# Fitting a helical minibinder to a Loktanella response regulator domain

A binder at this site has to cover exposed leucines and phenylalanines while accommodating the charged side chains and loop backbone among them. Burying the greasy parts can pay, but taking water from a polar group without offering it a partner has a cost.

The target is a response regulatory domain-containing protein from an unclassified Loktanella, possibly just one domain of it. All structures and outcomes here come from computation, and none has been measured.

Target sequence: MGHAGRNTRALIVEPDADLGRLWARHLEHLDIDVVLTATAPAAVTALEAGGFDVIVINLEQDNGSALAVADVASLRHPRANVVFVTSGRFFSDGSIFAFSGNARMMVQSTTPPDDLAQIVRHYGSGVSPADAVPQSPAKD

Starting 85-residue binder: DSEEKRIIKLIIERFRMIEELMKMKGKNKKDEKEKEKIAVLIKYLINAAEFLIKEFEKLPDDEEGKEILKIFKKMLKKIKKKLKQ

A model of the two together, with the target as the first chain:
Amino acid sequence: MGHAGRNTRALIVEPDADLGRLWARHLEHLDIDVVLTATAPAAVTALEAGGFDVIVINLEQDNGSALAVADVASLRHPRANVVFVTSGRFFSDGSIFAFSGNARMMVQSTTPPDDLAQIVRHYGSGVSPADAVPQSPAKD
Amino acid sequence: DSEEKRIIKLIIERFRMIEELMKMKGKNKKDEKEKEKIAVLIKYLINAAEFLIKEFEKLPDDEEGKEILKIFKKMLKKIKKKLKQ
């Protein structure tokens, strides 16, 4: 459950439209607002608009653009966490974490959608670093 | 501008990683699985550098920034030429 006033907002970058919609539906059941994109250029355009708390990126995107999206995410959303999804090929050993400073978690694409949704909710809550110092509007 | 500095640093880091991987690929001629993994990593790094250069190009440019952009585009072109040969 996020802070009062707005839902956690997630960007999903997944070329498989059926899989992307499946994940989006499970996140939406957790009151997470989802922007679903299938390509790196669409993801970059979405990142320019801003407002994401967590970014979910399929590592096996067409033409190998997953790191590009993660880099743009680190520039536009330095406090947002990145969750990578993999089918277990070249990056299942975690080597991609050496290239991305905002990557927090890597999950298999076969991860049950409910489990993935909980992981995304966790990293969308600003867990690490949890620097959610409220501005003092609550001083009455 | 801290955004400009962050983009420049990241682009340079991606180029450094590409150069290191290209050296490793040349030294590791016997292991086809490792060469394939290196080739995939290089592809991902090139794509990242391309997108970062586009992000750098969007920033307000002064004369120094224009020269840096020209250098980055030239380096990327040189790397791509080496890999296509």

Binder helix 1 runs past target L75, D71 and F99. Helix 2 stretches from the target's F90 and F91, across L67 and A68, to R76 and E48. Each mutant is built from and compared with the current lead, initially the starting design.

## Helix 2 and the target's hydrophobic patch

The first mutant combines L41->K and Y44->F, and it ranks higher. Binder K41 keeps the leucine's contacts with target F91 and F99 and adds a salt bridge to target D93, which binder K37 gives up. Lysine plausibly suits this spot because it has a greasy stem and a charged tip. Binder F44 loses the tyrosine's contact and backbone hydrogen bond with target L59, but stays against target G64, L67 and F91 and reaches F90. Neither edit can be credited alone, and both carry forward in the current lead.

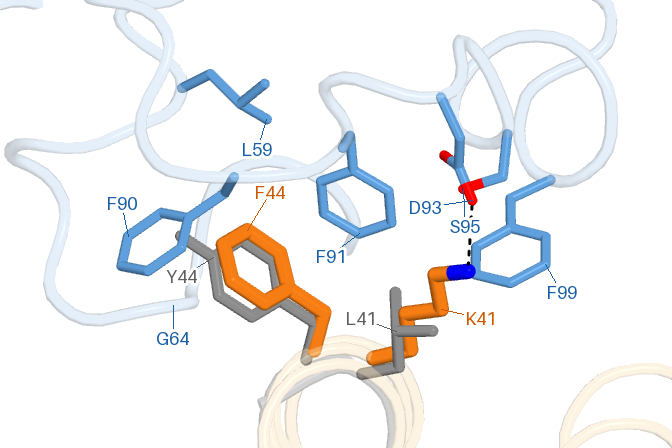
Y44->F and L41->K near target L59, F90, F91, D93 and F99, with old side chains gray, new ones orange and target residues blue. In every panel, a dashed line is a polar contact in that particular model; a bond that most other predictions lack is treated as absent in the text.

Pairing L10->F with A48->E comes out far behind in the prediction, with no reliable placement of the binder. In the current lead, binder L10 rests against target D71, and binder A48 against target L67 and A68. A ring may crowd the first spot, or glutamate may bring bulk and unpaired charge into the second.

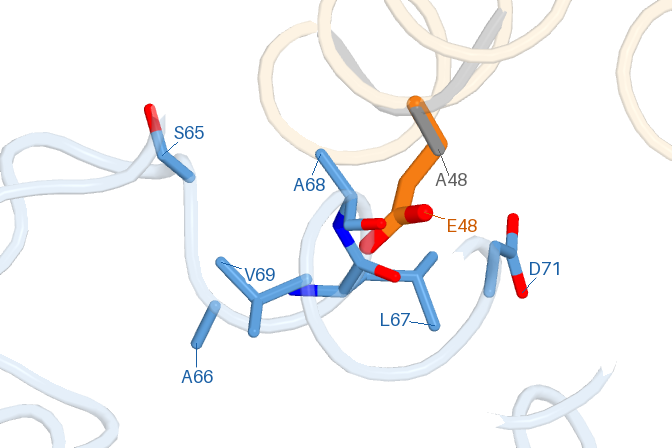
A48->E, laid onto the earlier design's pose, beside target L67, A68 and D71.

K43->E with F44->Q is computed to be strongly unfavorable. Binder K43 had touched and hydrogen-bonded to target N63, while F44 covered the patch around target L67 and F91. Losing that ring is a plausible cause, but the mutant's position is too uncertain to show new contacts, and the charge reversal could also matter.

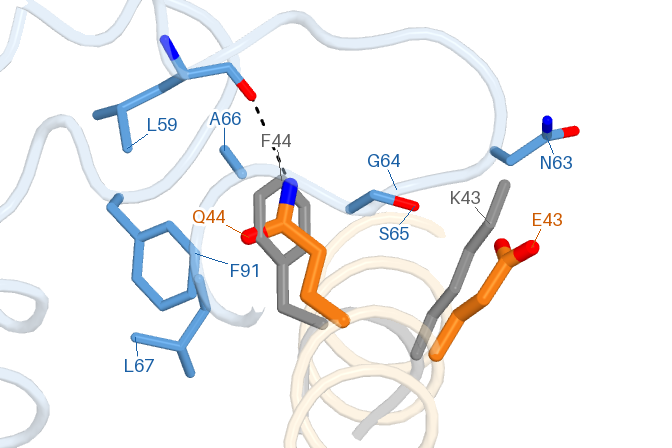
F44->Q and K43->E with target N63, G64, L67 and F91.

The combination of K43->R and A48->D ranks far lower, again without a dependable pose. Arginine preserves the charge beside target N63. Aspartate, a poor helix former, replaces the methyl group facing target L67 and A68 with an acid. That makes it the likelier culprit, although it is not tested alone.

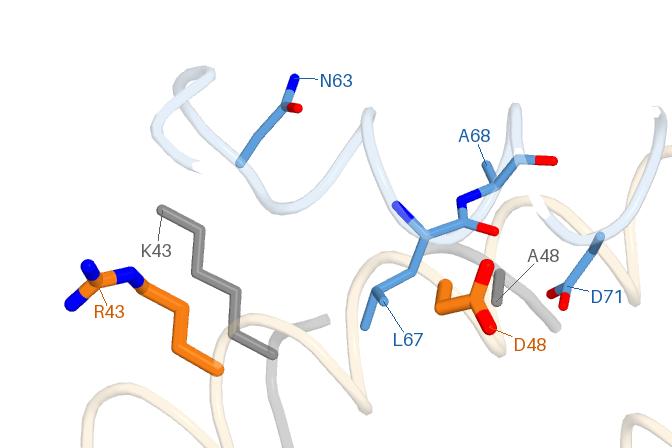
A48->D and K43->R with target N63, L67, A68 and D71.

## Helix 1 along the target's central helix

On its own, L10->A is expected to hurt greatly. Binder L10 lay against target D71, whereas alanine makes no consistent contact. Binder L45 also leaves target L67, and binder N47 loses its hydrogen bond to the target's G64 backbone. The leucine may therefore help seat both helices.

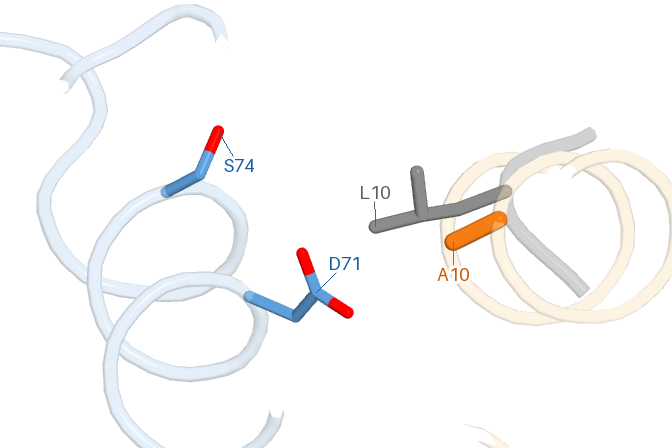
L10->A near target D71 and S74.

With I7->M, the design comes out behind in the prediction. Either side chain touches target L75, so the local contacts do not explain the drop. Farther away, binder F51 trades target A40 for V72, and binder K58 loses its salt bridge to target E48, suggesting a shift in seating.

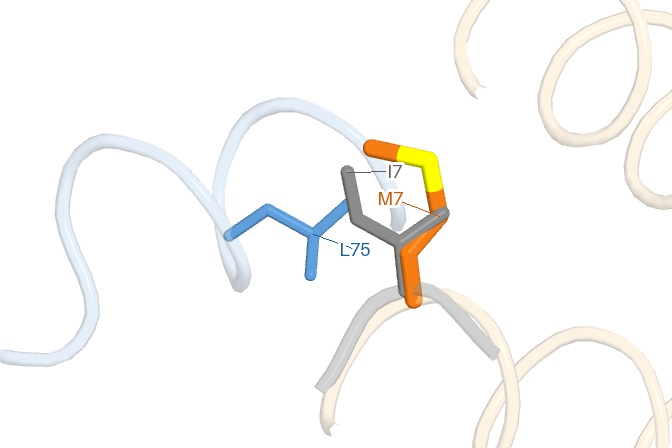
I7->M beside target L75.

Making L10->I and N47->G together ranks far lower. Binder I10 keeps target D71 and adds L75, and binder G47 bonds through its backbone to target N63, replacing the asparagine's bond to G64. However, binder F44, L45 and A48 lose contact with target F90, L67 and A68, respectively. Glycine may loosen helix 2, though isoleucine's shape could also be responsible.

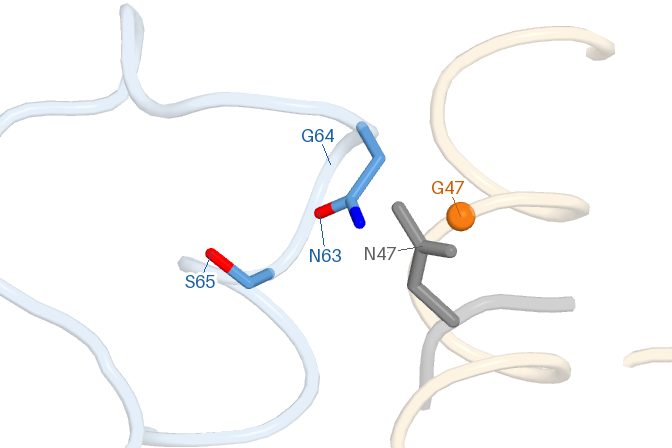
N47->G beside target N63, G64 and S65.

## The rims near target F90 and R76

A mutant carrying E3->L and F44->E is computed to be highly unfavorable. Binder L3 exchanges a salt bridge with target R76 for contact with target L75. Binder E44 hydrogen-bonds to target S65 and the backbone of A66 and L67, but loses the ring's contacts with G64 and F90. The new bonds may not repay the cost of burying a charge, although the two edits cannot be separated.

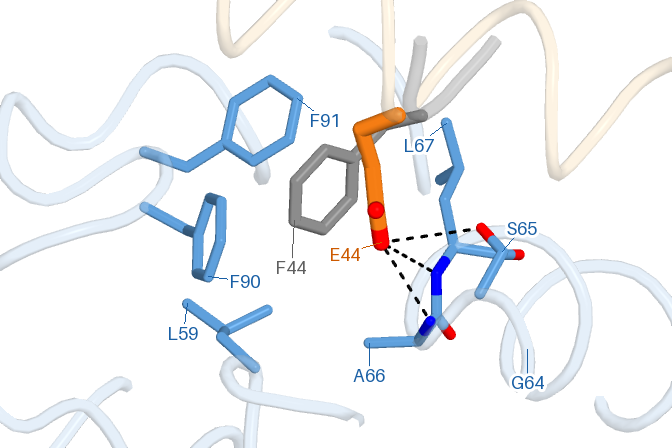
F44->E among target S65, A66, L67, F90 and F91.

F44->R alone is expected to hurt badly, and the model cannot settle on a pose. The ring's contacts with target G64, L67, F90 and F91 have no identifiable replacement. Together with the glutamine and glutamate mutants, this suggests that binder position 44 needs a hydrophobic face.

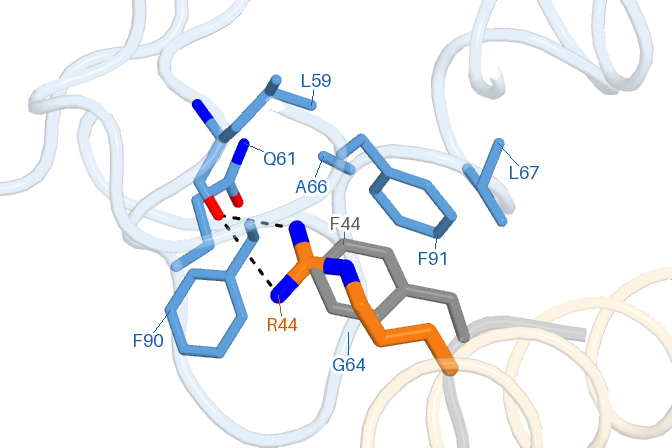
F44->R near target G64, L67, F90 and F91.

The single edit E3->Y comes out ahead in the prediction. Binder E3 formed a salt bridge with target R76, while tyrosine lies against both L75 and R76 and hydrogen-bonds to the arginine. An exposed salt bridge competes with water, so a ring that covers surface while keeping a polar link may be worth more. Y3 joins K41 and F44 in the current lead.

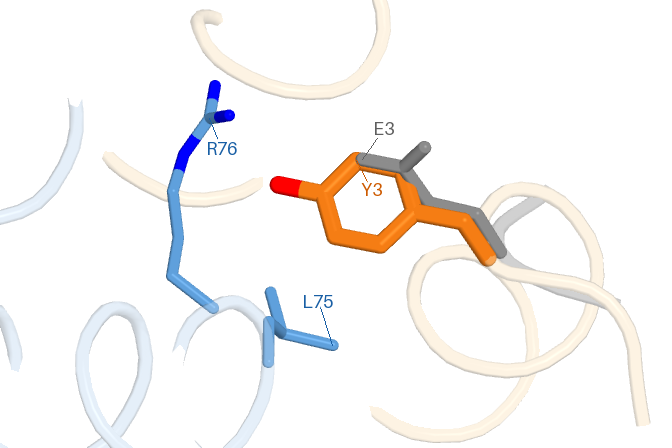
E3->Y beside target L75 and R76.

V40->R ranks much lower. Binder V40 sat against target F90, but arginine loses that contact and approaches target R89, where repulsion is likely. The disturbance extends along helix 2, with binder K43, L45 and N47 losing interactions with target N63, L67 and G64, respectively.

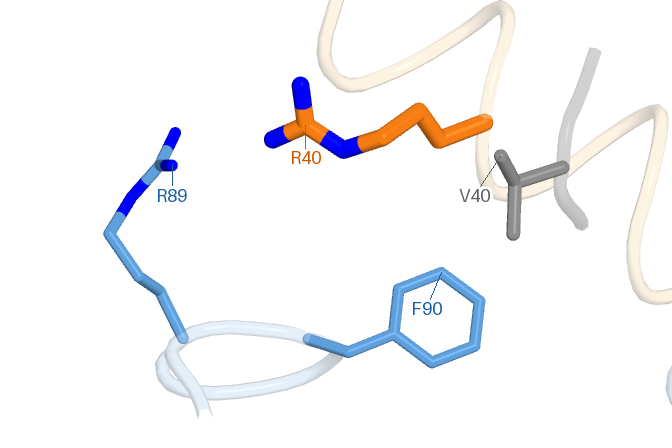
V40->R near target R89 and F90.

## Around the target's D71

Together, E13->K and R14->H are computed to be very unfavorable. Binder E13 had no stable contact, and lysine only grazes target F99 and G101. Binder R14 formed a salt bridge with target D71 and a hydrogen bond to the F99 backbone. Histidine, shorter and mostly neutral, touches target L67 and hydrogen-bonds to D71, but supplies neither the ion pair nor the link to F99.

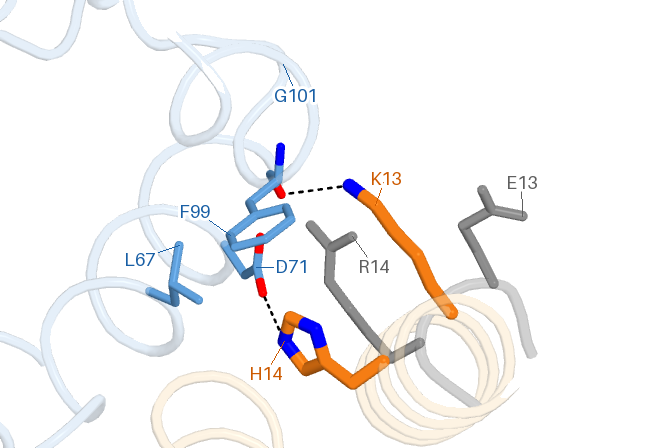
R14->H and E13->K with target L67, D71, F99 and G101.

When R14->H is paired with K37->Y, the mutant comes out well behind in the prediction. Binder Y37 hydrogen-bonds to target R89, where the lysine had no lasting partner. Binder H14 again offers only a hydrogen bond to target D71, and binder L52 slips off target L75. The added bond apparently does not offset the losses.

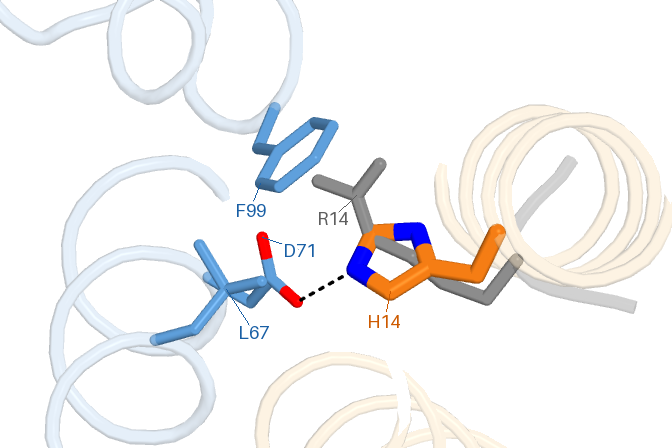
R14->H with target L67, D71 and F99.

R14->H with N47->G is expected to hurt severely. Binder H14 replaces the arginine's interactions with a hydrogen bond to target D71, as before. Binder G47 only brushes target N63 and G64, whose backbone the asparagine had bonded to. Since both helices lose polar links, the blame cannot be divided.

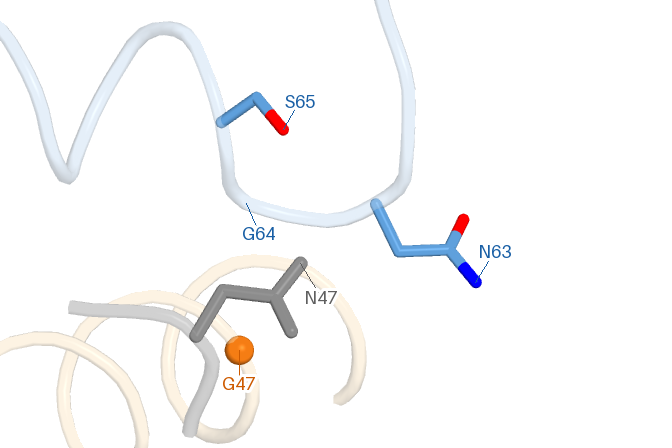
N47->G near the target's N63, G64 and S65.

The edits L10->Q and R14->A rank far lower as a pair, leaving the binding geometry unresolved. Binder L10 touches target D71 and L75 in the current lead, and glutamine makes that surface polar. Alanine removes the charge and reach that let binder R14 link target D71 and F99. Either loss could be enough.

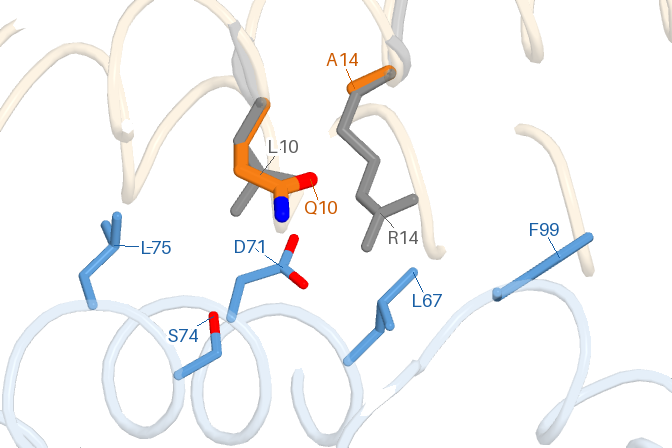
L10->Q and R14->A, laid onto the earlier design's pose, with target D71, L75 and F99.

By itself, L10->I is computed to be strongly unfavorable. Binder I10 keeps target L75 but loses D71, while binder F51 leaves target A40 and P41 for V72, and binder L52 leaves L75. Isoleucine is about as hydrophobic as leucine but branches nearer the backbone, so this position appears to depend on shape.

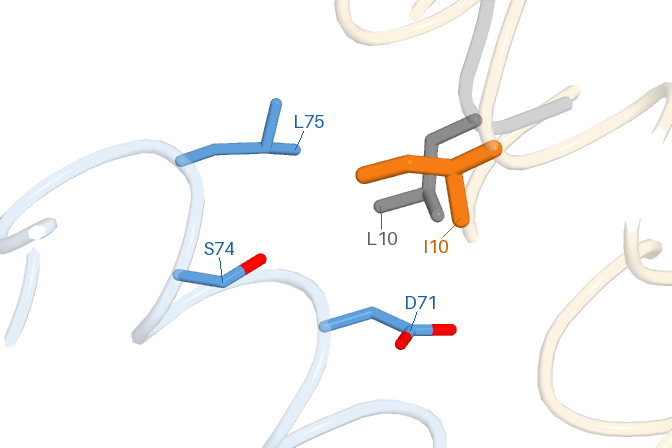
L10->I with target D71, S74 and L75.

Combining Y3->I and R14->H comes out far behind in the prediction. Binder I3 still touches target L75 but loses the tyrosine's hold on R76, and binder H14 again just hydrogen-bonds to target D71. Histidine is never tested alone, but its poor showing with varied partners points to the arginine's importance.

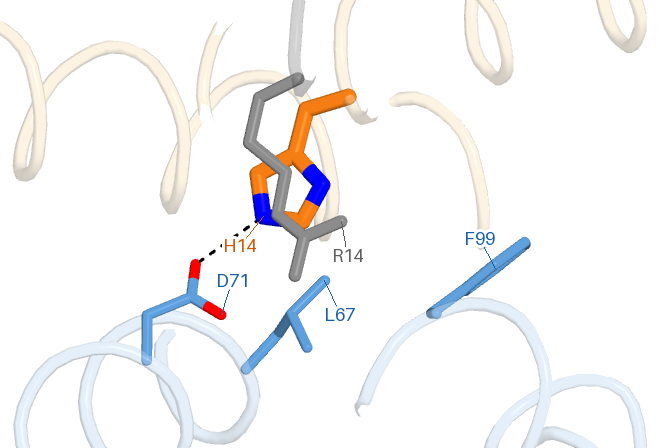
R14->H among the target's L67, D71 and F99.

L52->E ranks lower. Binder L52 rested on target D71 and L75. Glutamate loses L75 and stays against D71, placing like charges together, which probably contributes to the drop. Binder F51 also loses target P41.

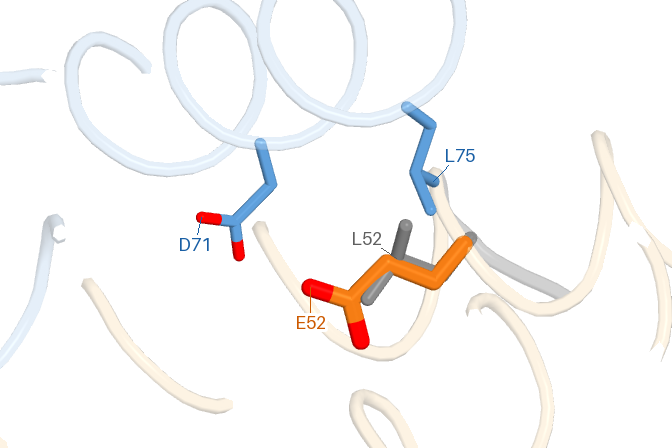
L52->E beside target D71 and L75.

## What the target wants from a binder

The best design carries E3->Y, L41->K and Y44->F. It ranks far higher than the start, and its interface is predicted with confidence.

Final sequence: DSYEKRIIKLIIERFRMIEELMKMKGKNKKDEKEKEKIAVKIKFLINAAEFLIKEFEKLPDDEEGKEILKIFKKMLKKIKKKLKQ

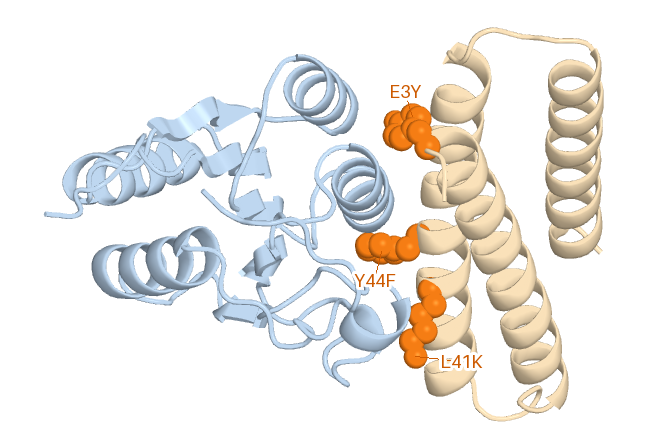
The final complex, with the target pale blue, the binder pale orange and side chains that differ from the start as orange spheres.

On helix 1, the predictions favor tyrosine at binder position 3 to cover target L75 and bond to R76. They prefer isoleucine to methionine at position 7, and leucine at position 10, where even its isomer fares poorly. Arginine at position 14 appears well suited to linking target D71 with the F99 backbone.

On helix 2, they favor hydrophobic side chains at binder positions 40, 44 and 52, with F44 over target L67, F90 and F91, accompanied by K41 reaching target D93. Paired edits give more tentative support to the binder's N47 for backbone hydrogen bonds and its small A48. Binder M17, L45 and F51 add hydrophobic contact but remain untested.

The predictions disfavor charge at binder positions 44 and 48, arginine at position 40 near target R89, and an acid at position 52 beside target D71. They favor polar groups that find partners while leaving the hydrophobic fit intact.